Engineer: What surface does this minibinder cover on its target, the helix-turn-helix domain-containing protein from Erysipelotrichaceae?

The target sequence is: MLTPEEVQNIRFLETDEIAQRLHCDAVRVGWYRKAGLLKYRRLGKHCLTTEEEYAEFVYLTQGMDLSNHDKVRLAGIELKKAHTNQSKSA

The starting binder is: GPSREYPAGTILEMIGATVRVLRHERRDIEAEVTFRNARGEERTVTARLRNNRVTFRRGGQVVVKDYADDELVDVMFLAWDVLDFDARLAQ

Predicted structure:
């Protein structure tokens, strides 16, 4: 669990760095964000993702088929269904 | 890096929609999105990206979705935006 000071030191990643880490182009990062698989917020003119959110994306998607835009959109739909069920079960 | 631009008349298929590109010049995109609504009825809307903003008319409204300057917006996002709005309209 992060302390208040650790929260204040959260580092953000921009689209280009995420694309570099994933060995993909910015369009694909856009797909992941649009589908809800990669969390982000808009701050000014930029979309920003925390290091923790990036790590969550990597773990979340390990077993997913993200080979094309349809698969990415479907994965996002399935994720939303899973979150709904998890909230009700808790 | 190089953007893929689709010539006018290009048909792109996705689950839930067909996209017919009317114009694609960098970040200025216009396309017809054909989809089925919640009642199974086929509908077509024209969506446009310009000045980082996707717009289309649906459900008696002008729908607007803004994108950041650093987002590379795919032609398919126009269809995603239409499908996402239509799903909410059905609720």
């Amino acid at each position: 669990m992060l302390t208040p000071e650790e929260v204040q030191n959260i580092r953000f990643l921009e689209t280009d760095e995420i694309a570099q880490r994933l060995h993909c182009d910015a369009v694909r990062v856009g797909w992941y964000r649009k589908a809800g698989l990669l969390k982000y917020r808009r701050l000014g003119k930029h979309c920003l993702t925390t290091e923790e959110e990036y790590a969550e994306f990597v773990y979340l998607t390990q077993g997913m088929d993200l080979s094309n835009h349809d698969k990415v959109r479907l994965a996002g739909i399935e994720l939303k269904k899973a979150h709904t069920n998890q909230s009700k079960s808790a | 890096g190089p953007s893929r631009e689709y010539p006018a008349g290009t048909i792109l298929e996705m689950i839930g929609a067909t996209v017919r590109v009317l114009r694609h010049e960098r970040r200025d995109i216009e396309a017809e999105v054909t989809f089925r609504n919640a009642r199974g009825e086929e509908r077509t809307v024209t969506a446009r990206l310009r000045n980082n903003r996707v717009t289309f008319r649906r459900g008696g409204q002008v729908v607007v979705k803004d994108y950041a300057d650093d987002e590379l917006v795919d032609v398919m996002f126009l269809a995603w935006d239409v499908l996402d709005f239509d799903a909410r309209l059905a609720q």

Analyst: It covers a largely helical face and the neighbouring strands. The binder's loop at positions 67 to 74 runs past target R42, K45, H46, C47, A26 and V27. Its helix lies against target W31, K34, H69 and R73, while binder M14 and I15 reach target H69, D70 and L74. All structures and binding outcomes here are computed, with no measurements behind them.

Engineer: Does a candidate with D to N at position 74 and L to F at 83 bind more weakly?

Analyst: Yes, much more weakly in the prediction, with no reliable pose. Binder D74 touches target V27 and hydrogen bonds to W31, and binder L83 rests on target R73. N may be a poorer acceptor and F too bulky, but the swaps can't be separated. The starting binder remains the working design.

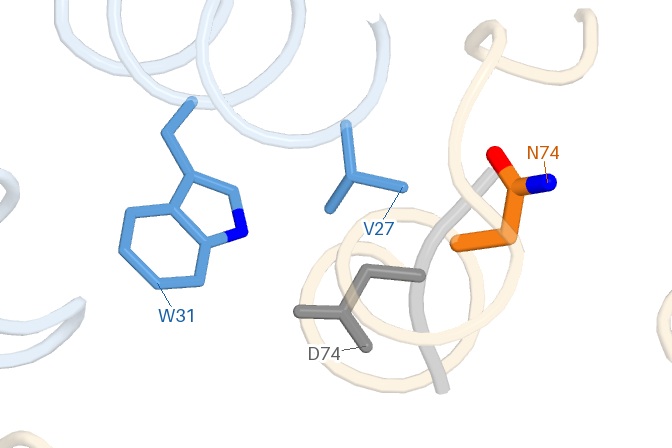
D to N at 74, overlaid on the earlier pose near target V27 and W31, with the old side chain gray, the new orange and the target's residues blue. Here and below, any dashes link polar atoms that lie close in one sampled model; the discussion ignores those that don't recur across predictions.

Engineer: How do A to P at position 68 and M to A at 76 affect recognition?

Analyst: Predicted recognition suffers badly, and the placement is uncertain. Binder A68 lies against target R42, and binder M76 against target H69. Proline may constrain the loop awkwardly, while alanine probably falls short of the histidine.

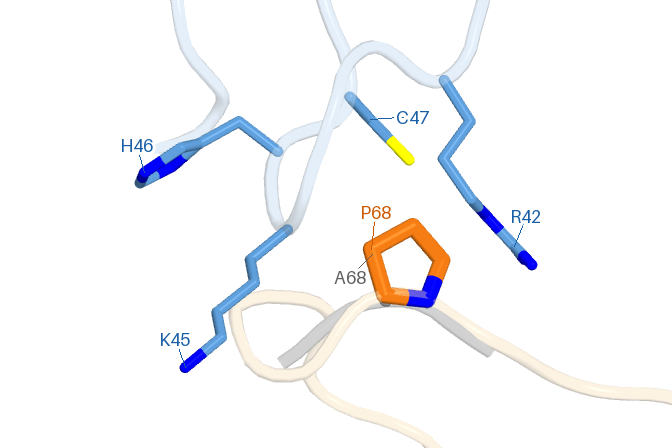
A to P at 68, overlaid on the earlier pose near target R42, K45, H46 and C47.

Engineer: Is it neutral to swap I to G at position 15, Y to L at 67 and D to E at 69?

Analyst: No, it's predicted to be very detrimental, leaving no dependable pose. Glycine removes the side chain that meets target D70 and L74, and leucine cannot make Y67's hydrogen bond to target K34. E keeps the charge that binder D69 pairs with target K45, so it seems the mildest swap.

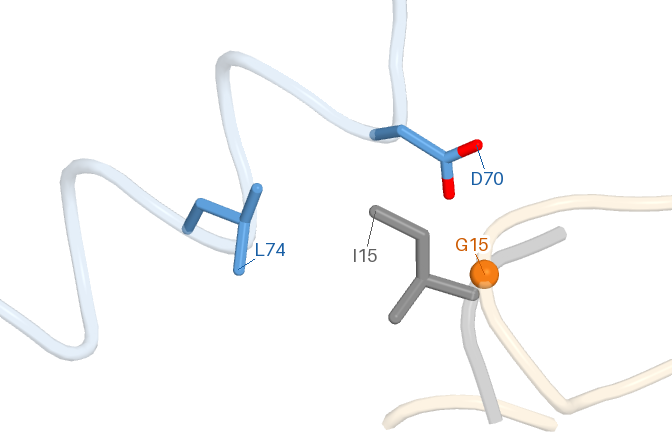
I to G at 15, overlaid on the earlier pose near target D70 and L74.

Engineer: Could I to L at position 15, L to A at 72 and M to R at 76 tighten the hold?

Analyst: Yes, a tighter hold is predicted, and this becomes the working design. Binder L15 keeps its backbone hydrogen bond and packing while adding target R73. A72 gives up target V27 but keeps A26, and R76 still lies on target H69. Binder D70 also gains a hydrogen bond to target H46. The new contacts may help, though no single swap can take the credit.

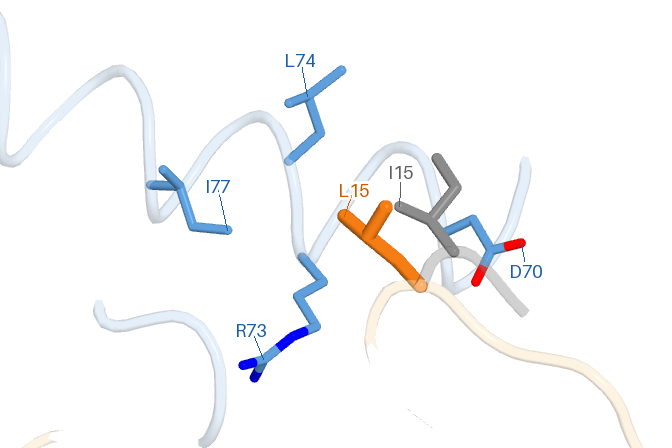
I to L at 15, with target D70, R73, L74 and I77.

Engineer: Would E to A at position 71 and W to F at 80 make the binder better?

Analyst: Probably not; it looks far worse, with no convincing modelled pose. Binder E71 touches target C47, and binder W80 spans target K34, A35 and R73. Both replacements are smaller and may leave that surface poorly covered.

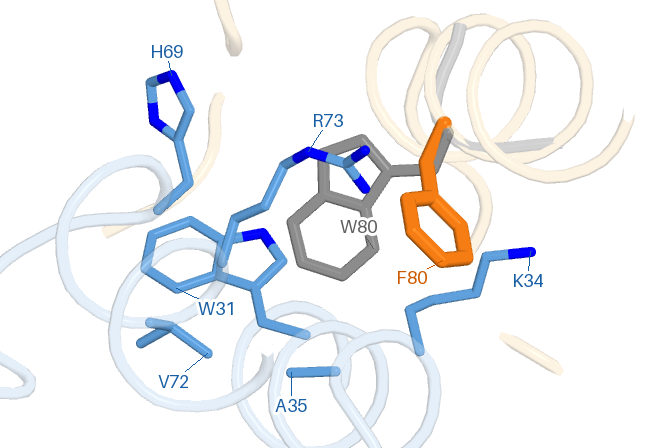
W to F at 80, overlaid on the earlier pose near target K34, A35, H69 and R73.

Engineer: Would L to M at position 15 and D to G at 84 disrupt binding?

Analyst: Yes, predicted binding is severely disrupted and the pose is unresolved. Binder L15 nestles against target D70, R73 and L74, where flexible methionine may sit less firmly. Binder D84 only grazes target R73, but glycine could loosen the binder's helix.

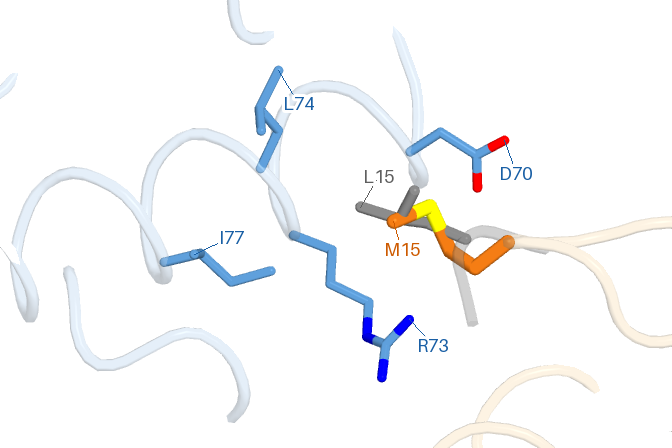
L to M at 15, with target D70, R73, L74 and I77.

Engineer: Do L to N at position 15 and Y to E at 67 weaken binding?

Analyst: Yes, greatly, according to the prediction, which settles on no trustworthy pose. N puts a polar group where leucine meets target L74. E could in principle pair with target K34, but it lacks the ring and reach of the tyrosine that hydrogen bonds there.

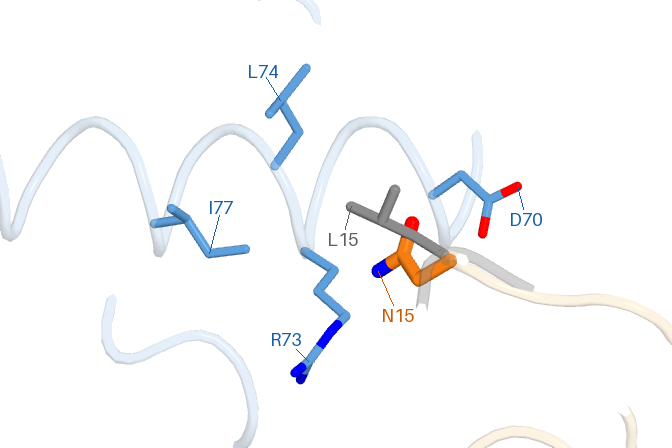
L to N at 15, overlaid on the earlier pose near target D70, R73 and L74.

Engineer: What happens to recognition with M to Q at position 14 and D to V at 84?

Analyst: It's predicted to suffer sharply, with no clear docking position. Binder M14 leans on target H69, and polar glutamine may pack less well. Valine removes a charge near target R73 and is a poor helix former.

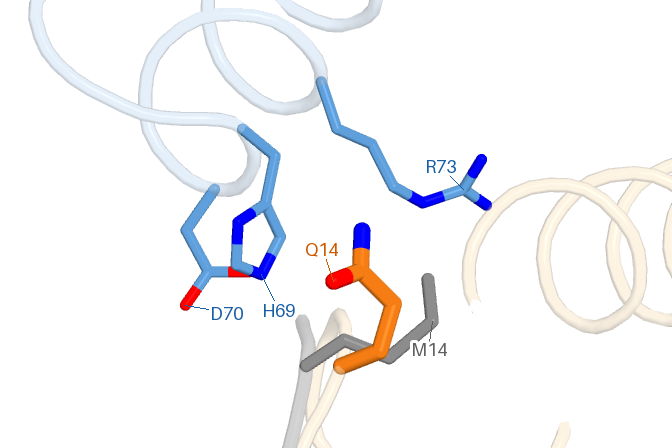
M to Q at 14, overlaid on the earlier pose near target H69, D70 and R73.

Engineer: Is a candidate with R to Y at position 4, D to S at 69 and A to V at 72 neutral?

Analyst: No, the computed effect is strongly detrimental, and the pose is in doubt. Binder R4 has no lasting target contact. Serine drops the negative charge beside target K45, and branched valine may fit awkwardly by target A26. Size alone is an unlikely explanation, since the starting binder docks with leucine at 72.

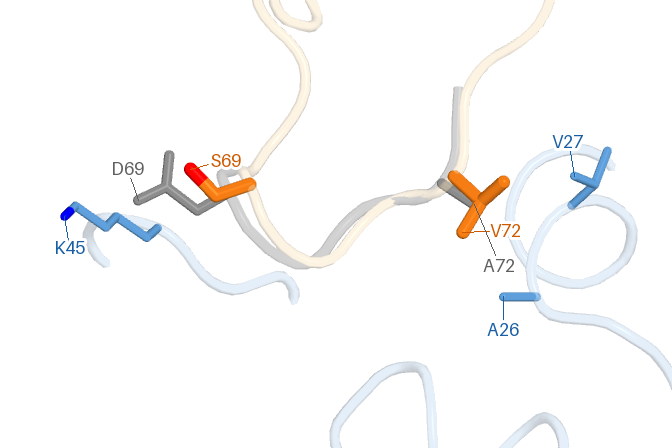
A to V at 72 and D to S at 69, with target A26, V27 and K45.

Engineer: Could L to I at position 15 and D to E at 69 give a firmer grip?

Analyst: Yes, the predicted grip is firmer, and both swaps enter the working design. The contacts don't explain why. The restored I15 keeps target D70 and L74 but loses R73, while E69 has the same packing and backbone hydrogen bond with target K45 as D69. The E swap also appears in an earlier, much weaker candidate, so its companions seem to matter.

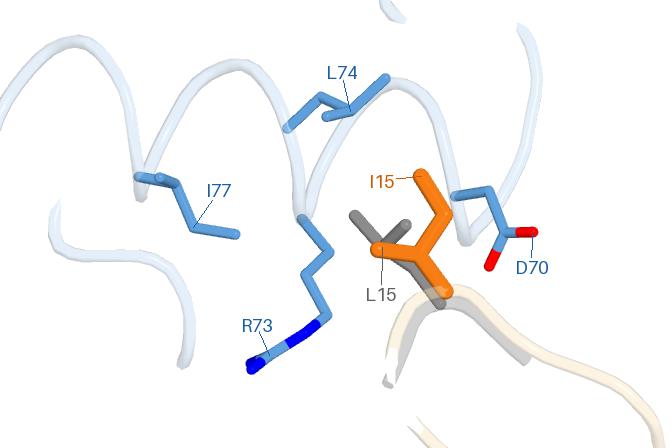
L to I at 15, with target D70, R73, L74 and I77.

Engineer: Would A to Y at position 72, F to N at 77 and W to R at 80 be an improvement?

Analyst: Probably not; the prediction is far worse and offers no credible pose. Binder F77 covers target G30, W31 and K34, and binder W80 now also hydrogen bonds to target H69. Both rings go, arginine brings positive charge toward target K34 and R73, and tyrosine may crowd target A26.

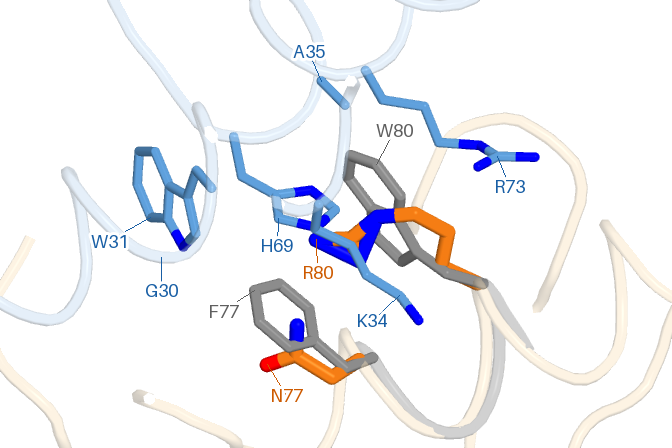
W to R at 80 and F to N at 77, overlaid on the earlier pose near target W31, K34, H69 and R73.

Engineer: Is binding disrupted by I to S at position 15, E to D at 69 and R to Y at 76?

Analyst: Yes, heavily, in the model. Binder S15 retains the backbone hydrogen bond to target D70 but no longer packs against D70 or L74. D69 and Y76 keep their predecessors' contacts, while binder W80 loses its hydrogen bond to target H69. The backbone bond at 15 may need a hydrophobic side chain supporting it.

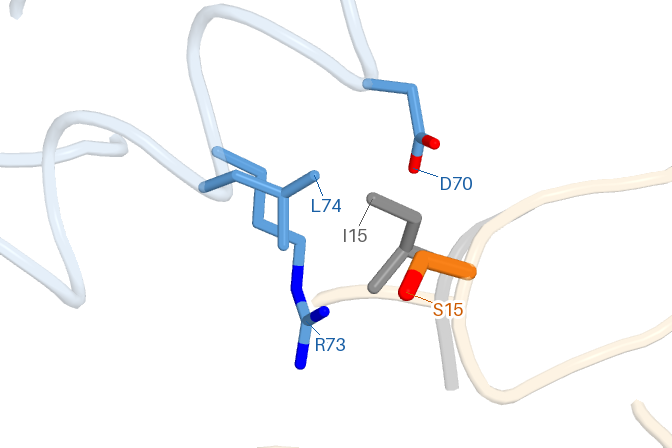
I to S at 15, with target D70, R73 and L74.

Engineer: Do F to W at position 77 and L to I at 83 make a weaker binder?

Analyst: Yes, a much weaker one is expected. Binder W77 keeps target G30 and K34 but loses W31, and I83, like L83, only brushes target R73. Binder D70 trades its backbone bond with target K45 for contact with target T15. Binder Y67 loses its bond to target K34, and binder E69 stops packing on target K45. The larger ring may be displacing the loop.

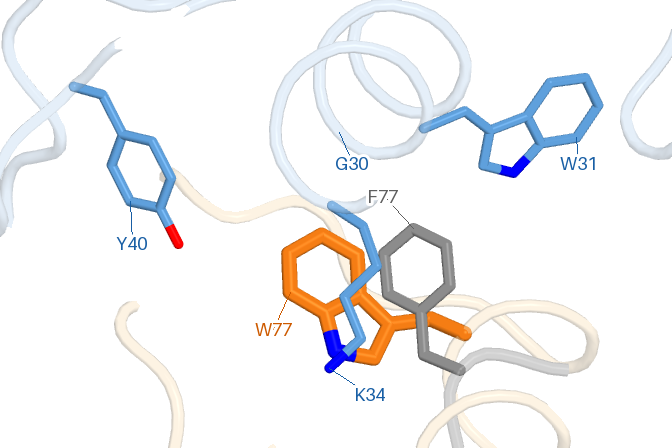
F to W at 77, with target G30, W31, K34 and Y40.

Engineer: How does recognition respond to V to T at position 62 and A to P at 72?

Analyst: Predicted recognition improves, and this is the new working design. Binder P72 touches target T15 and G30 as well as A26, so its compact ring may fill the site and steady the loop. Binder M14 gains packing on target R73, and binder I15 a backbone hydrogen bond to it. Position 62 makes no regular target contact either way, though an indirect contribution remains possible.

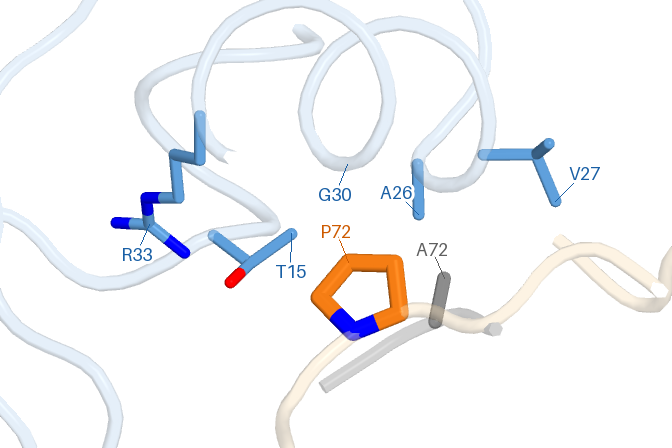
A to P at 72, with target T15, A26, V27 and G30.

Engineer: Are A to I at position 68, D to E at 74 and D to F at 81 neutral together?

Analyst: No, they're predicted to be highly detrimental, with no secure placement. Isoleucine may be too large where binder A68 meets target R42 and H46. The longer E could misalign the hydrogen bond to target W31, and F cannot form binder D81's salt bridge with target K34.

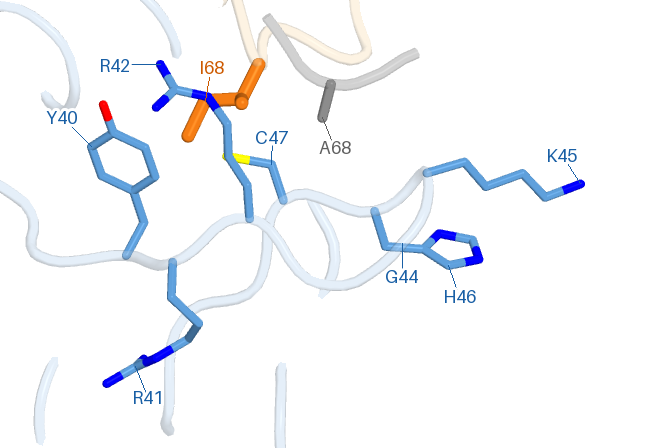
A to I at 68, overlaid on the earlier pose near target R42, K45 and H46.

Engineer: Could I to N at position 15 and F to M at 77 strengthen the hold?

Analyst: No, the modelled hold is far looser. Binder N15 keeps target D70 but loses the backbone bond to R73. Binder M14 loses target R73 too, and binder W80 its bond to target H69. M77 touches the same residues as F77, perhaps less snugly. New contacts, including a salt bridge from binder E69 to target K45, apparently don't compensate.

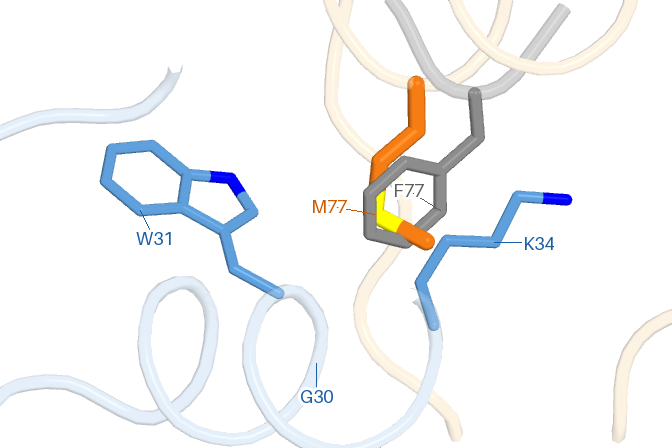
F to M at 77, with target G30, W31 and K34.

Engineer: Would D to M at position 74 and R to L at 76 improve the binder?

Analyst: Probably not; it's predicted to be much worse, without a well-defined pose. Methionine gives up the carboxylate that bonds to target W31. Leucine may fit target H69 differently from arginine, although the starting methionine suggests that position 76 needs no charge to dock.

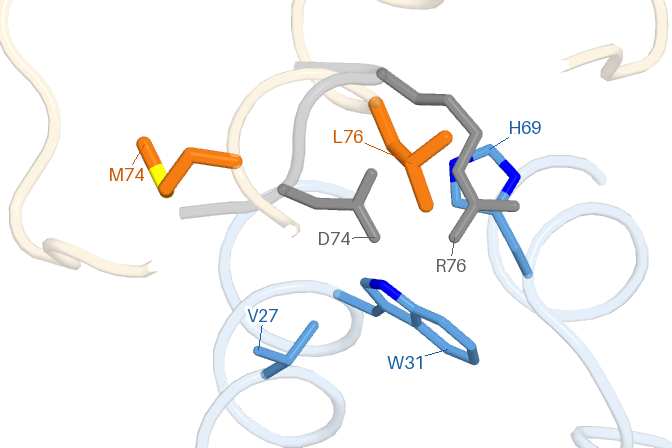
R to L at 76 and D to M at 74, overlaid on the earlier pose near target V27, W31 and H69.

Engineer: Would E to K at position 13, I to R at 15 and E to V at 71 upset binding?

Analyst: Yes, predicted binding falls steeply, and the binder docks differently. Binder E13's faint contact with target D70 goes, as do I15's backbone bonds and E71's salt bridge with target R42. Instead, K13 touches target E6, V71 touches target Q62, and R15 pairs with target E56 while sitting near the like-charged target K39. The added positive charge may suit the original, lysine- and arginine-rich site poorly.

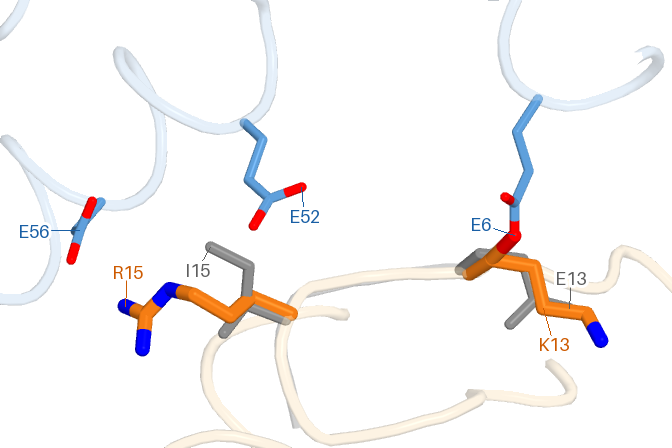
I to R at 15 and E to K at 13, with target E6, E52 and E56 and the old binder overlaid on the new pose.

Engineer: Which design comes out best overall?

Analyst: The working design, which carries V to T at position 62, D to E at 69, A to P at 72 and M to R at 76, with position 15 back at I. It's predicted to bind far better than the start, with a confidently modelled interface.

Its sequence is: GPSREYPAGTILEMIGATVRVLRHERRDIEAEVTFRNARGEERTVTARLRNNRVTFRRGGQTVVKDYAEDEPVDVRFLAWDVLDFDARLAQ

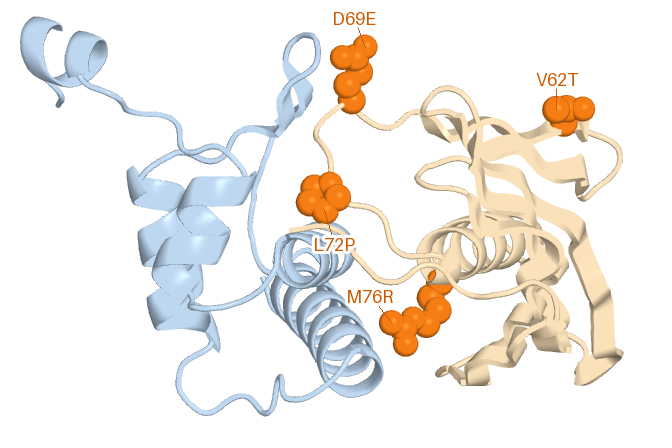
The whole final complex, with the target pale blue, the binder pale orange and side chains that differ from the start as orange spheres.

Engineer: What does this target want from a binder?

Analyst: The predictions favor hydrophobic packing bordered by acidic side chains, though the swaps come in groups, so each preference is an inference. On the binder's helix, they favor F77 over target G30, W31 and K34, W80 between target K34 and R73, and a long side chain at 76 against target H69. Binder M14 and a branched hydrophobic I or L at 15 cover the patch around target H69, D70 and R73.

In the binder's loop, they favor a small A68, a compact P72, and acids at 69 to 71 along target R42, K45, H46 and C47. Binder D74 bonds to target W31, while binder Y67 and D81 hold target K34.

They disfavor glycine or polar residues at 15, replacing the rings at 67, 77 or 80, enlarging 68, altering D74, and removing the acids that face the target's positive charges.